The target was a nuclear transport factor 2 family protein.

Target sequence: MPDPAIEAIAAFHRWNDAFNSRDVETQIAHLHFPHLRLAENQFRVWETGDDFRAGEDNLTDRLNAEGWHHTDSLKVDVVQAGDDKVHLAIRQSRRRADGVEYKPFNTLWIFTKIDGRWGVQFRSSFLASSASRVRPQPLPEAPEASI

Starting minibinder sequence: MSKIEQYADIPVPVDPTGKRIIVSFRKRPGTPTRYVALIDRTGDEPIVTVADLETDEVREMSLAEADALVEEFKR

Computed backbone of the complex, before any changes:
């Protein structure tokens, strides 16, 4: 049977590719609801796919206004993995059309398997405030094996 | 280092031993990810599990077969 980590990483890539093409239905297909996001110390909760869909036009407008072209994944680490839950630490990078990085950020993604399907249940993001100087922060090192 | 590891976009160690690594592949920067593969070196011979994100198929293969797959895909 497929390893939980490969399932979660495949789901991450499908979601992120859909995000980059602004394909909201494919994004929803790779989420579990309620879906939670913690960013800038504020929780956001989407109870349904309709809740998620309702906000995506505004997000696309905001991304375009800041000069976004796509989000790359620069590093992915499996922090913890079990039969029905995987924690990924991901270094992401918002890029302009010419490939220049303008907004690097670290994230934690929690994938769950519910009713035989892997999807994103939770995202935490280290997005820097737009009002202050931004310093990229590296992902925490994966814990060394202690046992 | 195998060809599949050399062509990978993002190598992801699955555990602290480094014997299980997940890699991903896209045709070119900016294109969708085509393959996600687990390279499992815990046994006597490496085994590669390849998920094809275009077809939804998952296949187990040898390291040599995986190298050939990625070389053809990147050509």

All structures and binding effects described here were computed, not measured.

The first round made the substitution I22A in the binder's first strand, where isoleucine lay against A5, I6 and I9 of a target helix. The I22A variant was predicted to lose affinity, and the starting design remained the incumbent. No reliable pose emerged, but alanine was probably too small to cover this hydrophobic patch, and it is also a poorer strand former.

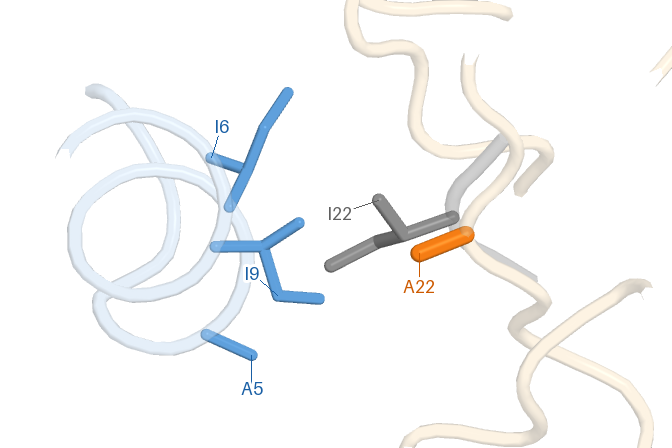
I22A is shown beside target A5, I6 and I9, with the old side chain gray, the new one orange and the target's residues blue. In every panel, a dashed line is a polar contact in that particular model; the text goes by what most predictions agree on, which may be fewer bonds.

Round two tried I22L at the same site, facing target A5, I6 and I9. The prediction for I22L was that binding went sharply down, and the incumbent stayed. Again the binder could not be placed with confidence. Leucine matches isoleucine in size but branches one carbon farther from the backbone, which suggested that shape mattered here as well as hydrophobicity.

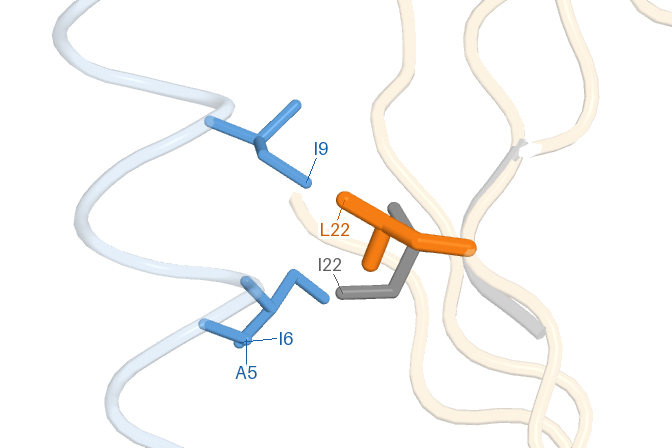
The I22L variant is laid onto the earlier design's pose, near target A5, I6 and I9.

Round three tested L38Q in the binder's second strand, where leucine rested on target D3. L38Q made predicted binding essentially no different and was not kept. Glutamine only grazed target D3 and I6. The position probably lay near enough to solvent to accept a polar side chain.

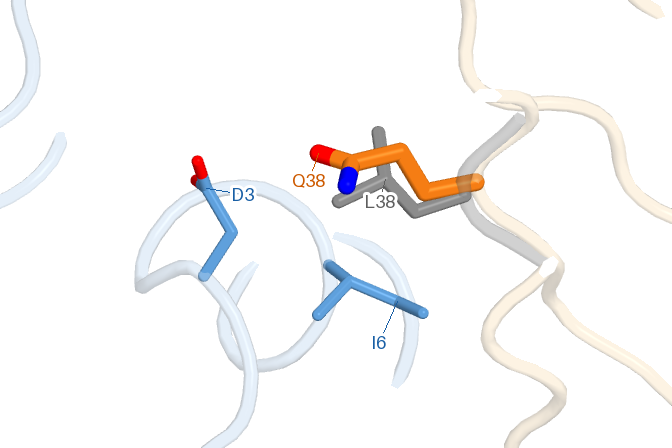
L38Q is shown with target D3 and I6.

Round four made V36F in the same strand, replacing a valine that sat against target I6 and A10. In this binder, V36F greatly reduced predicted binding, so valine stayed. The variant had no dependable pose. A rigid aromatic ring was probably too bulky for the gap between the binder's strand and the target's helix.

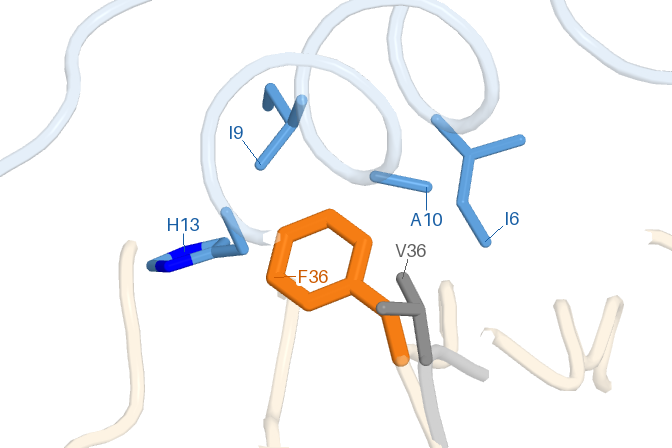
V36F is shown with target I6, I9, A10 and H13.

Round five introduced L53W in a binder loop. The leucine touched target A10 and R14, and a backbone hydrogen bond also linked it to R14. The L53W variant was computed to lose affinity and was set aside. With no trustworthy pose the cause was uncertain, though the large indole may have pushed the loop away from the helix.

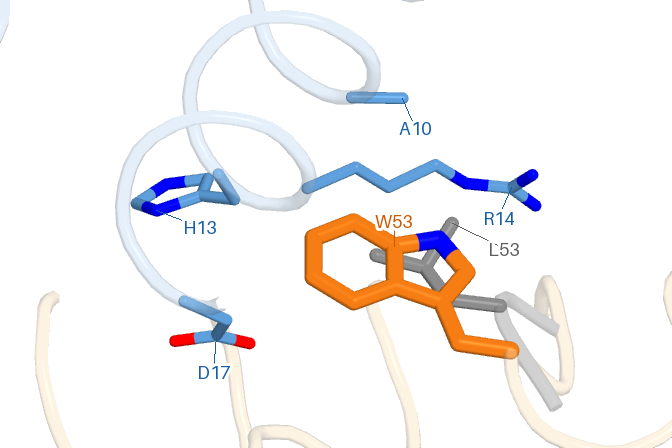
L53W is shown with target A10, H13, R14 and D17.

Round six tested P13M, at a binder loop proline with no steady target contact. The computed call for P13M was that binding stayed about flat, and the incumbent was unchanged. Methionine merely brushed target V78, apparently burying too little surface to matter.

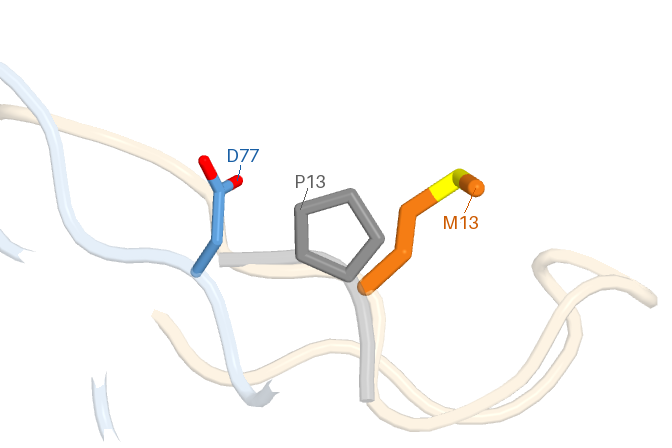
P13M is shown near target D77.

Round seven tried P13D at that same noncontacting proline. P13D made predicted binding stronger, and the variant became the incumbent. Aspartate itself hardly reached target V78. Elsewhere, binder R26 switched its salt bridge from target D72 to D17, and binder T33 gained a hydrogen bond to D17. The local contacts did not explain the gain. Since methionine had made little difference, removing proline was evidently not enough, and aspartate may have favored a slightly different seating of the loop.

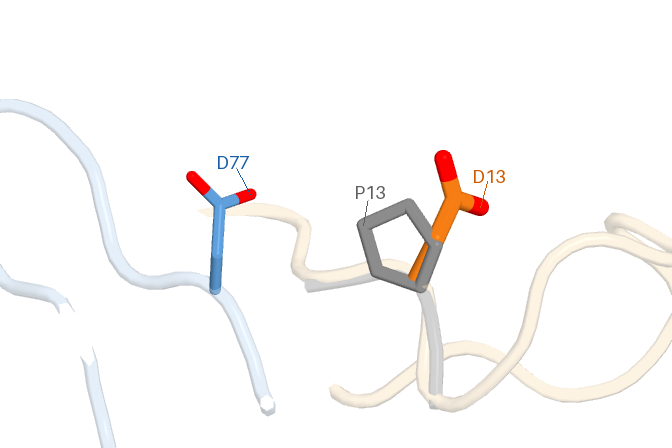
P13D is shown near target D77.

Round eight made T33V in another binder loop. Threonine lay against target H13 and held target D17 through both a side-chain and a backbone hydrogen bond. In this binder, T33V boosted predicted binding, and it was carried forward with P13D. Valine kept the H13 packing and the backbone bond but gave up the side-chain bond, while binder L53 regained contact with target A10. Valine has nearly the shape of threonine, with a methyl in place of the hydroxyl. A hydroxyl must shed water to enter an interface, and here its hydrogen bond was probably worth less than nonpolar contact with the histidine ring.

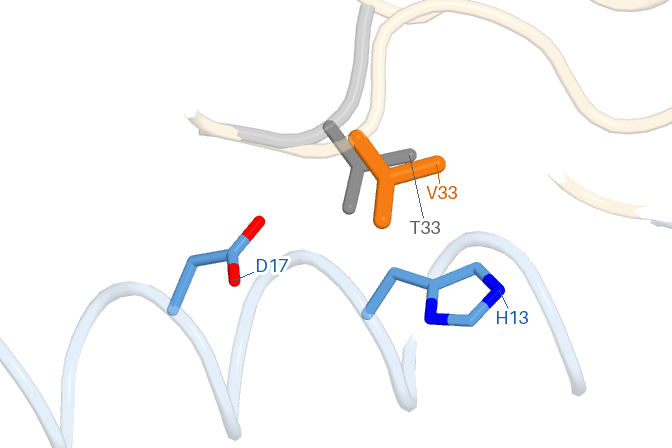
T33V is shown with target H13 and D17.

Round nine tested I22V, at the isoleucine that still covered target A5, I6 and I9. The I22V variant was predicted to gain affinity and took over as the incumbent. Valine touched only I9, but binder V14 now settled against target A5. Taken with alanine and leucine, this suggested that the site preferred a side chain branched at the beta carbon, which suits a strand. Trimming one carbon may have let the neighboring loop approach the helix.

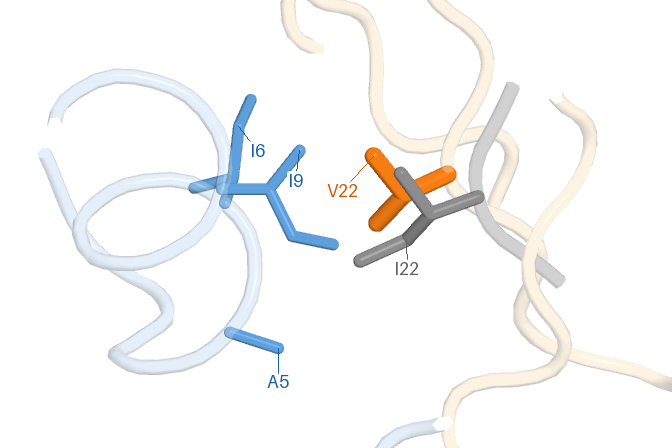
I22V is shown with target A5, I6 and I9.

Round ten introduced P11Q, at a binder loop proline that only skimmed target V76. The prediction for P11Q was that binding went far down, and proline was retained. Glutamine packed on target L74 and hydrogen-bonded to its backbone, but the pose shifted. Binder D13 picked up target K75 and V76, whereas binder I10 lost target S73 and V76 and binder V12 lost target I9. Proline had probably held its hydrophobic neighbors in position, and the new contacts did not make up for their displacement.

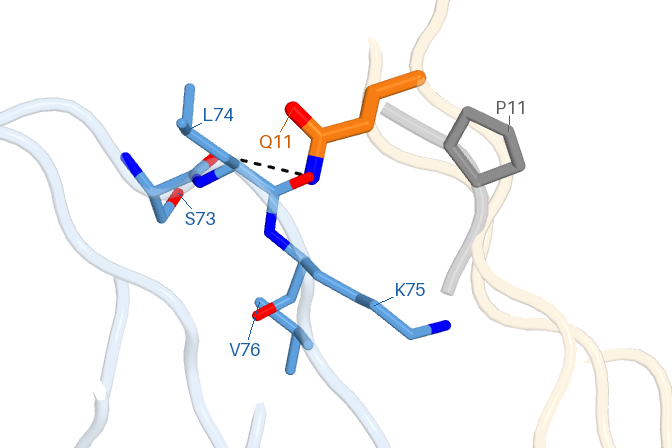
P11Q is shown with target S73, L74, K75 and V76, with the old binder laid onto the new pose.

Round eleven made V36M, at the valine facing target I6 and A10. V36M made predicted binding much weaker and was rejected. Methionine reached target I6, I9, A10 and H13, while binder L38 moved from target D3 to I6 and binder L53 gained target H13. However, binder V14 left target A5, and the salt bridge from binder R26 to target D17 broke. As with phenylalanine, excess bulk was the likely cause: a side chain can touch more residues while prying the surrounding interface apart.

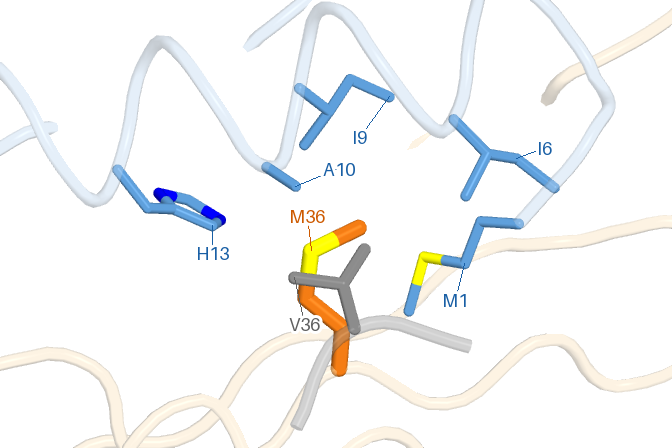
V36M is shown with target M1, I6, I9, A10 and H13.

Round twelve tried R20T in the binder's first strand, where arginine formed a salt bridge with target D3. In this binder, R20T severely reduced predicted binding, so the incumbent stood. Threonine made no steady target contact. Binder V36 gained target I9, but binder I10 lost target S73 and binder V14 lost target A5. The long, positively charged arginine had probably anchored this end of the interface, which a short neutral residue could not do.

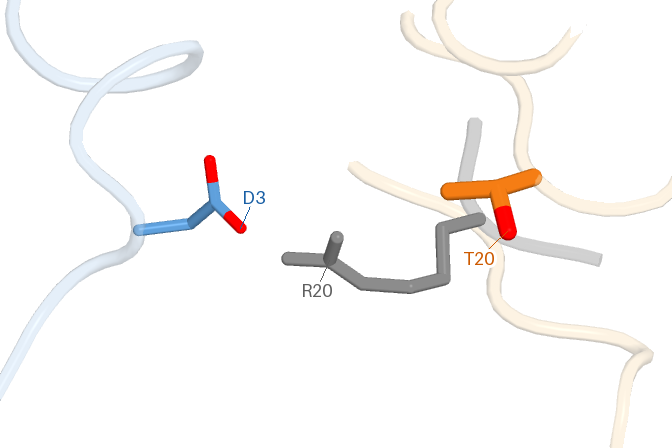
R20T is shown with target D3.

Round thirteen tested S24T, also in the first strand, where serine touched target H13 and hydrogen-bonded to it. The S24T variant was computed to lose a great deal of affinity and was not adopted. No confident placement was found. Threonine retains the hydroxyl, but its extra methyl may have crowded the histidine or turned the hydroxyl away from it.

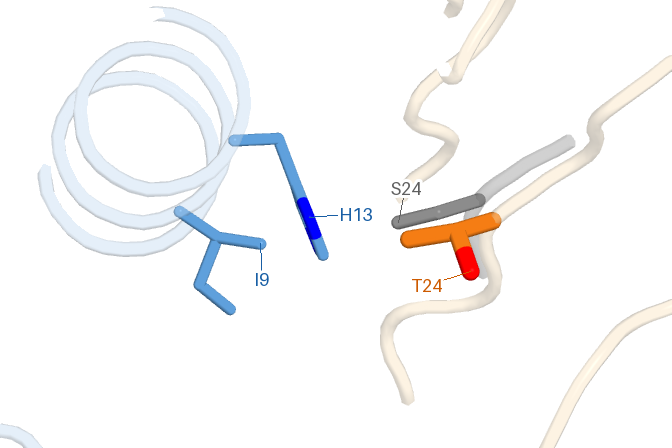
S24T is shown with target I9 and H13.

Round fourteen made V14T, at the binder loop valine resting on target A5. The computed call for V14T was that binding went steeply down, and valine stayed. The pose was too uncertain to interpret. The exchange was the reverse of T33V, and it probably placed a hydroxyl against an alanine methyl that could offer no hydrogen bond in return.

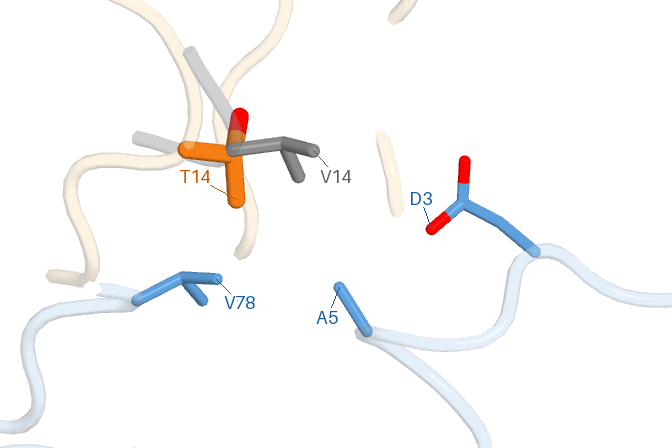
V14T is shown with target D3, A5 and V78.

Round fifteen introduced A51I in the binder's third strand, where alanine scarcely reached target I6. A51I made predicted binding stronger, and it joined P13D, T33V and I22V in the incumbent. Isoleucine packed against I6, as binder V22 and L38 now did too. Binder I10 lost target S73 and V76, and binder L53 lost target A10. The larger side chain probably filled vacant space and completed a hydrophobic cluster around I6 that outweighed those losses.

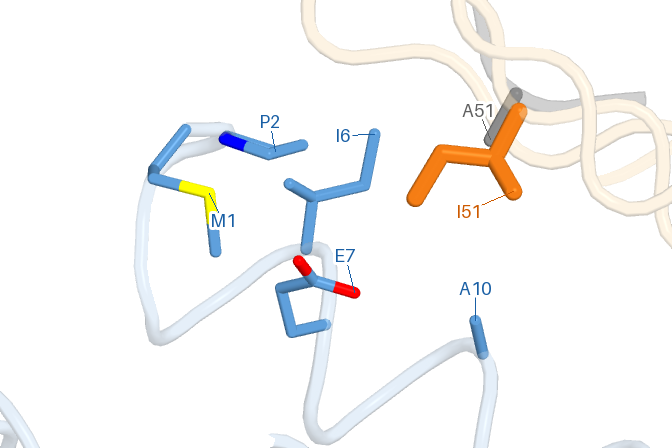
A51I is shown with target M1, P2, I6, E7 and A10.

Round sixteen tried V36N, again at the valine contacting target I6 and A10. In this binder, V36N did not appreciably alter predicted binding, and the incumbent was kept. Asparagine still touched A10 and formed a hydrogen bond to the backbone of I6, which may have offset the lost hydrophobic contact. The position seemed more sensitive to size than to polarity.

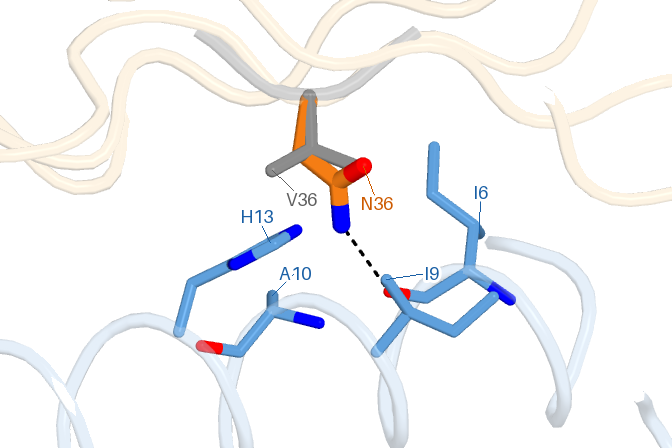
V36N is shown with target I6, I9, A10 and H13.

Round seventeen repeated V36F on the current incumbent, whose valine still met target I6 and A10. The V36F variant was predicted to suffer a large loss of affinity and was discarded. Once more there was no reliable pose. The substitutions adopted since round four had apparently opened no room for a ring.

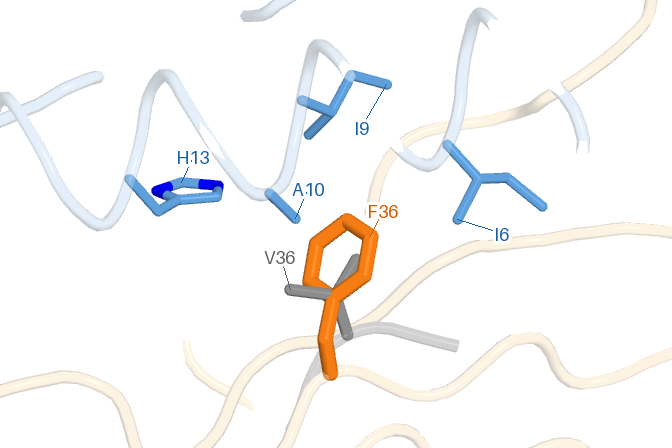
V36F is shown in the later background with target I6, I9, A10 and H13.

Round eighteen repeated S24T, at the serine still packed against and hydrogen-bonded to target H13. The prediction for S24T was that binding went down, and serine was retained. This time a pose was available, in which threonine touched H13 but lacked the hydrogen bond. That supported the inference that the added methyl disturbed the hydroxyl's alignment.

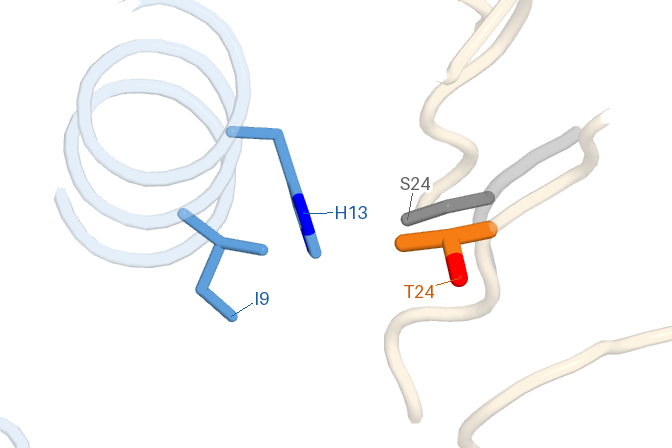
S24T is shown in the later background with target I9 and H13.

The best design overall was the incumbent from round fifteen, carrying P13D + I22V + T33V + A51I. It was predicted to bind far better than the starting design, and its interface was modelled with confidence.

Final sequence: MSKIEQYADIPVDVDPTGKRIVVSFRKRPGTPVRYVALIDRTGDEPIVTVIDLETDEVREMSLAEADALVEEFKR

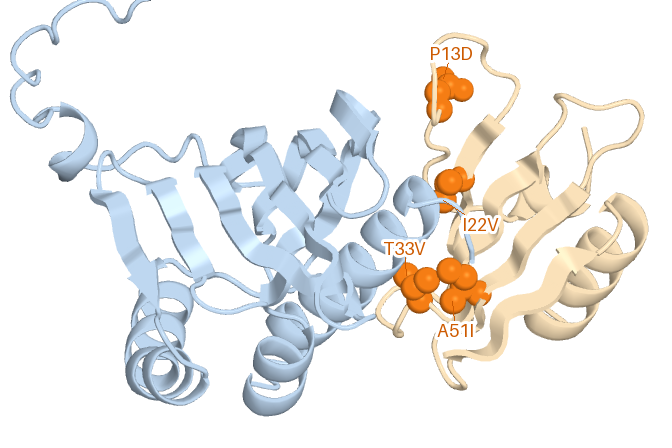
The whole final complex is shown with the target pale blue, the binder pale orange and the side chains that differ from the start as orange spheres.

For this target, the predictions favored closely fitted hydrophobic cover over helix residues A5, I6, I9 and A10. On the binder, that meant valine at 14, a beta-branched residue at 22 (valine ahead of isoleucine), a compact residue at 36 (valine or asparagine) and isoleucine at 51. Binder position 38 accepted leucine or glutamine. Binder I10 and V12 extended the cover to target L74 and V76, probably supported by P11, and aspartate was preferred at binder position 13 for reasons the contacts left unclear.

Around this core, the predictions favored binder R20 paired with target D3, and binder S24 and V33 against target H13. Binder L53 touched target R14, and binder R26 and D56 formed salt bridges with target D17 and R14, respectively, although neither bridging residue was substituted. The predictions argued against bulky side chains at binder position 36, tryptophan at 53, alanine or leucine at 22, glutamine at 11, and threonine at 14, 20 or 24. Added bulk was favored only at 51, where a small side chain had seemingly left space to fill.